# Fitting a nanobody to a toprim domain surface

How can a binder grip a surface that mixes positively charged arginines, small polar side chains, nonpolar patches and exposed backbone? Each calls for different chemistry, and any polar group that is buried needs a partner to replace the water it loses. That is the problem at this site on a toprim domain-containing protein from Mycobacteroides abscessus.

Target sequence: MTVAGDRPRLYNTLSLWKPVETVAITEGELDAIAAESCGTRAVGVPGATSWQRYFREPFLGYQTVYILADGDEAGIQFANTVASDLPNARIVPMPKGSDVNDFVLREGREALKDRLK

Starting nanobody: QVQLQESGGGLVQAGGSLRLSCTTSGRTSDIYYISWFRQAPGEEREFVGAIKWSDGSTDYADSVKGRFTISRDNAKNTFYLQMNSLKTEDTAVYYCAAQVRDRETGLLSLAYWGQGTQVTVSS

All structures and binding outcomes here are computed predictions, not measurements. Residues are numbered sequentially along each chain, without an antibody numbering scheme. Each step makes one mutation in the baseline, the best design so far.

## Across the binding loops

Q: Step 1. What does D59Q do in CDR2?

A: Predicted affinity falls sharply. The binder's Asp59 forms salt bridges with the target's Arg53 and Arg56, and with glutamine the nanobody cannot be placed reliably. Losing the negative charge is a likely cause.

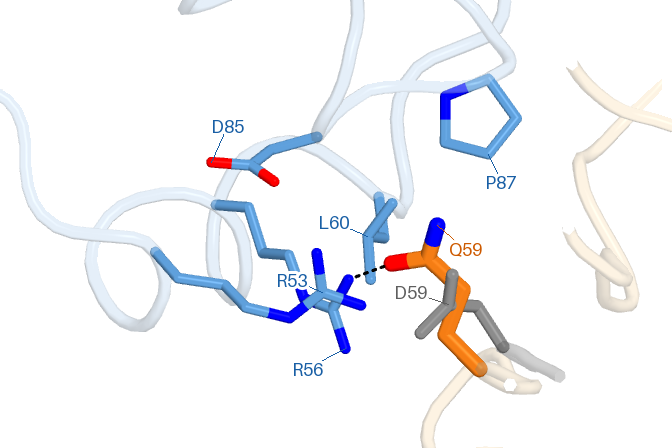
D59Q near target Arg53 and Arg56, with the old side chain gray, the new one orange and target residues blue. These views use one predicted model apiece and draw its polar contacts as dashes; the discussion ignores those that don't recur across predictions.

Q: Step 2. How does L108P fare in CDR3?

A: It brings a large predicted loss. The binder's Leu108 rests against target Ala83 and Ser84 while its backbone hydrogen-bonds to Asn80. The variant has no dependable binding mode, perhaps because proline changes both the side chain's shape and the backbone's freedom.

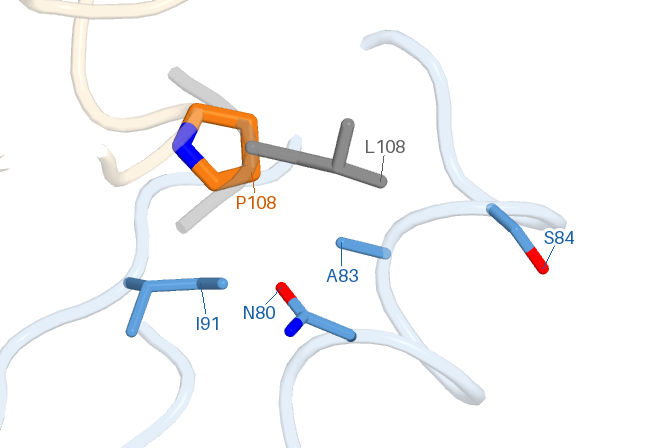
L108P beside target Asn80, Ala83 and Ser84.

Q: Step 3. What follows from Q99F, also in CDR3?

A: Predicted affinity decreases steeply. The binder's Gln99 hydrogen-bonds to the backbone of target Ala83. A phenyl ring cannot do that, which may explain why the modelled complex becomes uncertain.

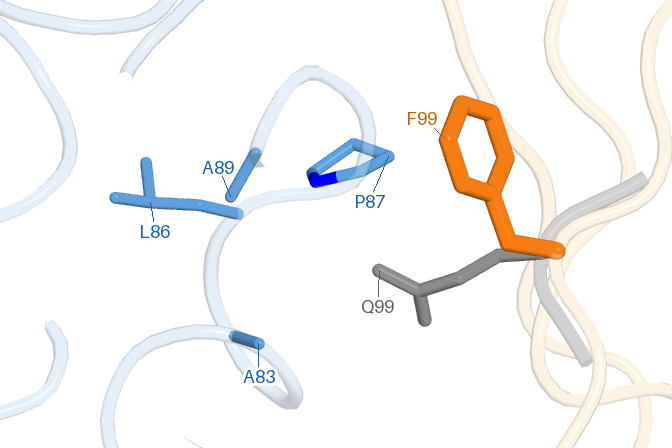
Q99F laid onto the baseline's pose, near target Ala83, Leu86 and Ala89.

Q: Step 4. What happens with Y33D in CDR1?

A: The predicted loss is large. The binder's Tyr33 hydrogen-bonds to the backbone of target Ser84 and lies against that residue and Pro87. Aspartate is probably too short and polar for this role, and no clear placement emerges.

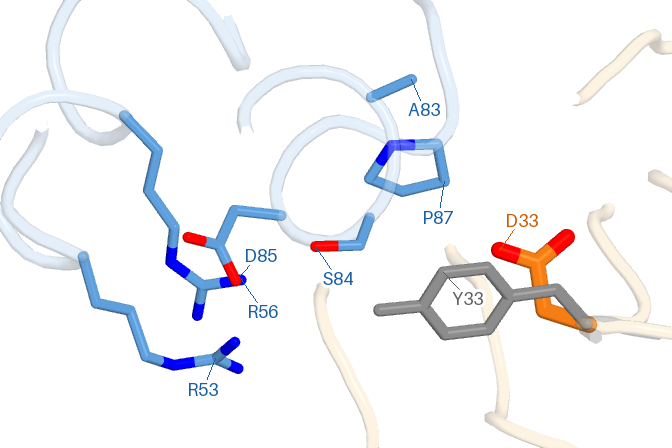
Y33D with target Arg56, Ser84 and Pro87.

## Along CDR3

Q: Step 5. What is the effect of R101Y?

A: Predicted affinity falls a long way. The binder's Arg101 only grazes target Asn80, yet tyrosine leaves the docking in doubt. So slight a contact does not explain the result.

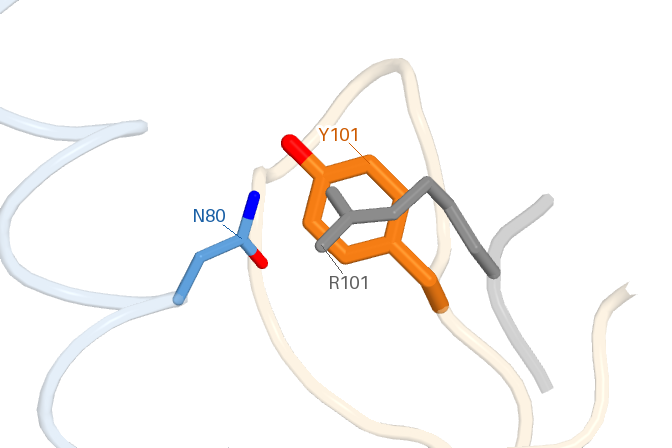
R101Y superimposed on the baseline's pose, beside target Asn80.

Q: Step 6. How does L108Y compare with the baseline?

A: Predicted affinity decreases greatly. Leucine fits against target Ala83 and Ser84, whereas the tyrosine variant has no reliable placement. The larger ring may be the wrong shape for this stretch of helix.

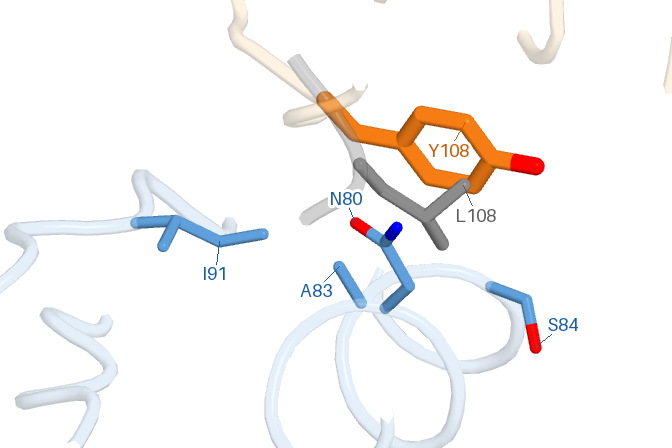
L108Y near target Asn80, Ala83, Ser84 and Ile91.

Q: Step 7. What does R101F do?

A: It gives a large predicted loss. As with tyrosine, a light touch on target Asn80 gives way to an uncertain complex. Arginine's charge or flexibility may matter to the loop, but the contacts cannot settle this.

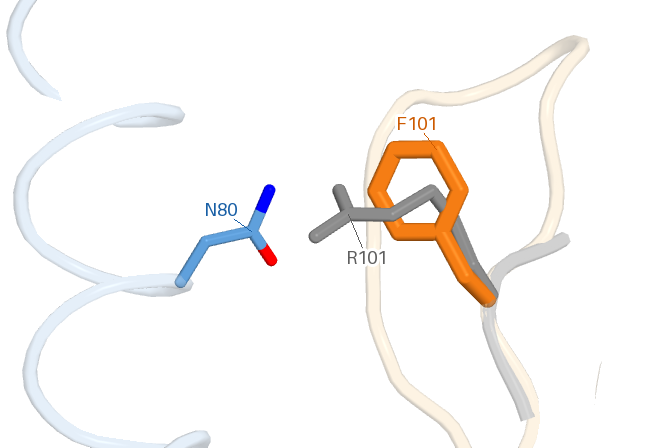
R101F overlaid on the baseline's pose, with target Asn80.

Q: Step 8. What happens with Q99K?

A: Predicted affinity rises, and Q99K joins the baseline. The binder's Lys99 keeps glutamine's hydrogen bond to the backbone of target Ala83, adds bonds to the backbones of Leu86 and Ala89, and touches Pro87. Its flexible chain and positive tip probably suit the carbonyl oxygens exposed where the helix ends, which phenylalanine could not satisfy.

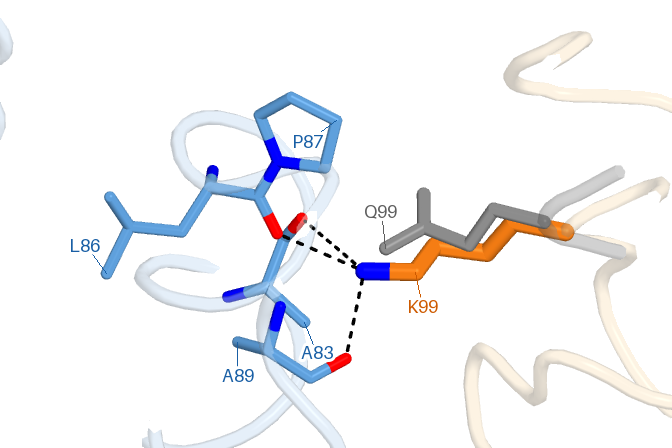
Q99K among target Ala83, Leu86, Pro87 and Ala89.

## Beside the target's Ser84

Q: Step 9. How does Y32S fare in CDR1?

A: Predicted affinity falls far below that of the new baseline. The binder's Tyr32 leans on target Ser84, and with serine the binding mode is unresolved. A side chain this small probably cannot replace the ring's contact surface.

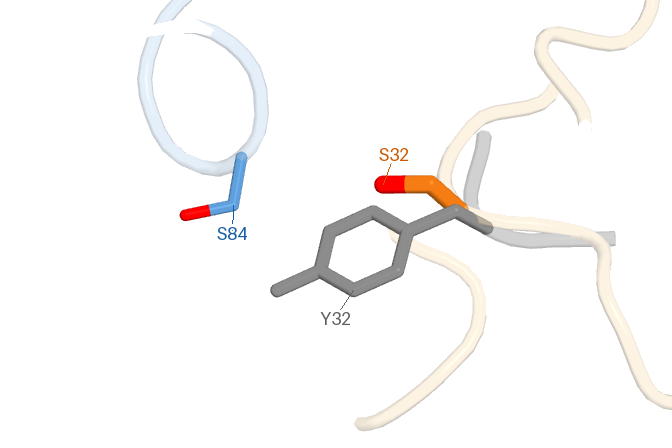
Y32S next to target Ser84.

Q: Step 10. What follows from Y33E?

A: The result is a heavy predicted loss. The mutation removes the tyrosine that covers target Ser84 and Pro87 and bonds to the Ser84 backbone, and no trustworthy arrangement results. Glutamate reaches farther than aspartate, yet neither serves, suggesting a need for the ring or a cost to burying negative charge.

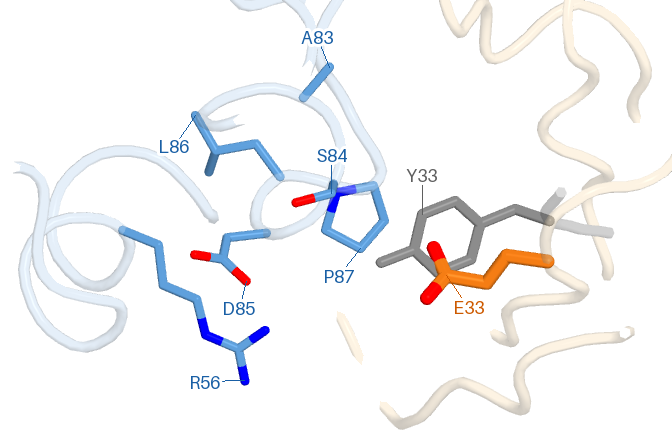
Y33E near target Ser84, Asp85 and Pro87.

Q: Step 11. What is the effect of L108V?

A: Predicted affinity decreases sharply. The binder's Leu108 nestles against target Asn80, Ala83 and Ser84, while shorter valine leaves the complex poorly defined despite also being nonpolar. Together with proline and tyrosine, this suggests that leucine's particular reach and shape matter.

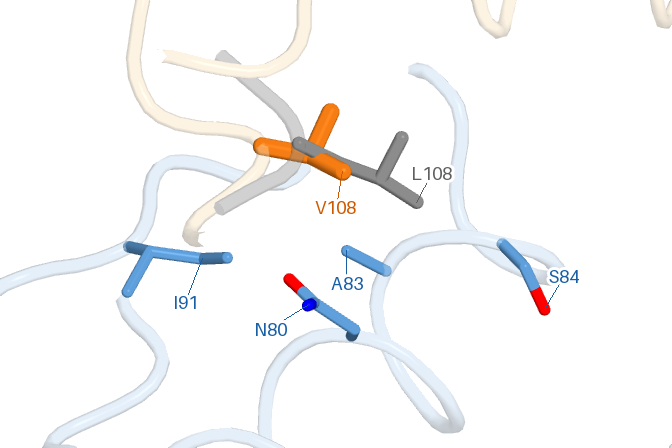
L108V beside target Asn80, Ala83 and Ser84.

## Around the target's Pro87

Q: Step 12. What does L110Y do in CDR3?

A: It brings a large predicted gain and is carried forward alongside Q99K. The binder's Leu110 only brushes target Pro87, Ala89 and Arg90, whereas Tyr110 sits against Pro87 and hydrogen-bonds to its backbone. Aromatic rings often pair well with proline, and tyrosine appears to position both its ring and its hydroxyl usefully here.

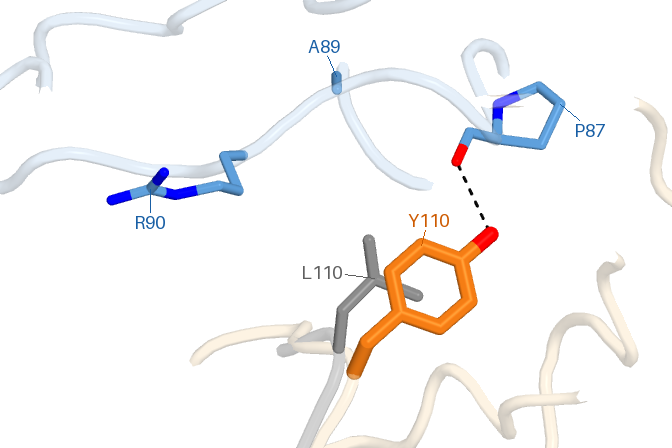
L110Y with target Pro87, Ala89 and Arg90.

Q: Step 13. How does Y110M compare with this baseline?

A: Predicted affinity falls steeply. The binder's Met110 lies against target Arg90, giving up tyrosine's packing and hydrogen bond at Pro87. Like leucine, it has neither a ring nor a side-chain donor, which may contribute to the loss.

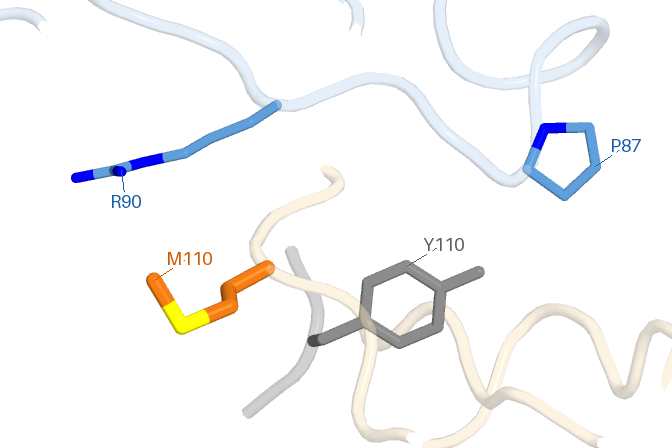
Y110M near target Pro87 and Arg90.

Q: Step 14. What happens with A50M in CDR2?

A: A large predicted loss follows. Methionine touches target Pro87 just as alanine does, but other contacts disappear: binder Asp59 no longer rests on target Leu60 and Pro87, and binder Lys99 loses its bond to the backbone of target Ala89. The extra bulk probably nudges the surfaces out of alignment.

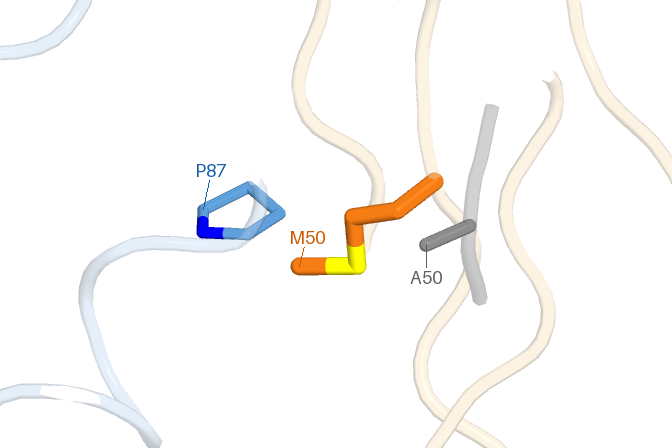
A50M beside target Pro87.

Q: Step 15. How does D59S fare?

A: Predicted affinity decreases. In this baseline, binder Asp59 forms a salt bridge with target Arg56 and contacts Leu60 and Pro87. Serine offers only a hydrogen bond to Arg56, apparently too little to replace the charge pairing and packing.

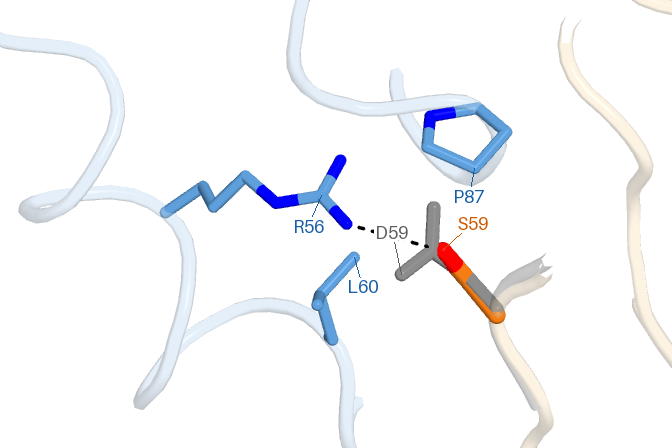
D59S with target Arg56, Leu60 and Pro87.

Q: Step 16. What is the effect of D59W?

A: There is a predicted loss. The binder's Trp59 lies against target Arg56, Leu60 and Pro87 but cannot form aspartate's salt bridge. Glutamine, serine and tryptophan differ widely in size and are all neutral, which points to charge as the useful feature.

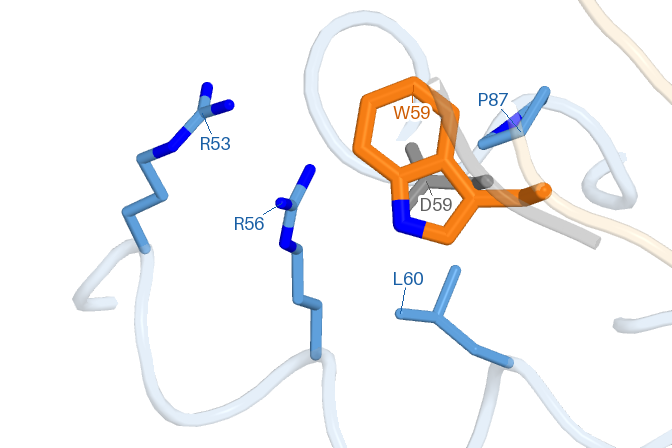
D59W among target Arg53, Arg56, Leu60 and Pro87.

Q: Step 17. What does Y110W do?

A: Predicted affinity falls sharply. Like tyrosine, the binder's Trp110 rests on target Pro87 and hydrogen-bonds to its backbone, so the contacts do not explain the loss. A ring and a donor seem insufficient in themselves, and their exact size and geometry may matter.

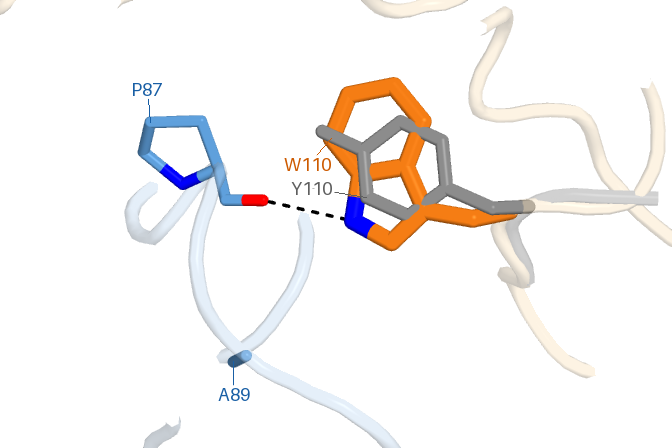
Y110W near target Pro87 and Ala89.

## The whole interface

The best design overall carries Q99K and L110Y. Its predicted affinity is far above that of the starting nanobody, though confidence in its modelled interface is moderate.

Final sequence: QVQLQESGGGLVQAGGSLRLSCTTSGRTSDIYYISWFRQAPGEEREFVGAIKWSDGSTDYADSVKGRFTISRDNAKNTFYLQMNSLKTEDTAVYYCAAKVRDRETGLLSYAYWGQGTQVTVSS

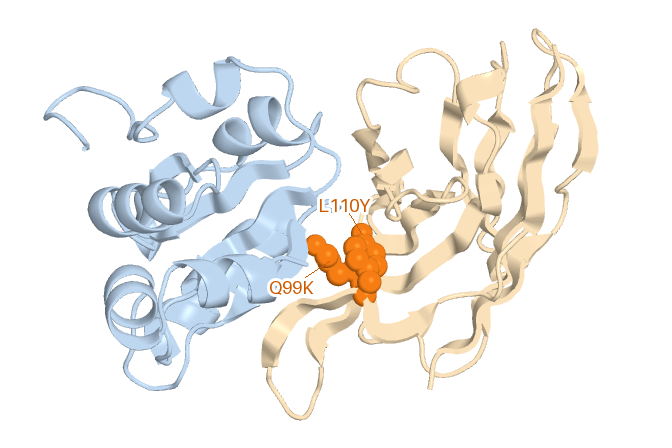
The final complex, with the target pale blue, the binder pale orange and the side chains changed by Q99K and L110Y as orange spheres.

The predictions favor a binder that surrounds the target's Pro87 and supplies hydrogen bonds to the exposed backbone between Ala83 and Ala89. In CDR3, that means lysine at position 99 to reach the backbone oxygens, tyrosine at 110 against the proline, and leucine at 108 along the helix. Binder Gly106 also bonds to target Asn80, and binder Leu107 covers target Ile76, Ile91 and Pro93, though no step tests either position.

In the binder's other loops, the predictions favor tyrosines at 32 and 33 against target Ser84, a small residue at 50, and a negative charge at 59 facing target Arg56. They disfavor serine at binder position 32, acids at 33, bulk at 50, neutral replacements at 59, phenylalanine at 99 and aromatic rings in place of Arg101. Even swaps within a chemical family, such as valine at 108 or tryptophan at 110, carry large predicted losses.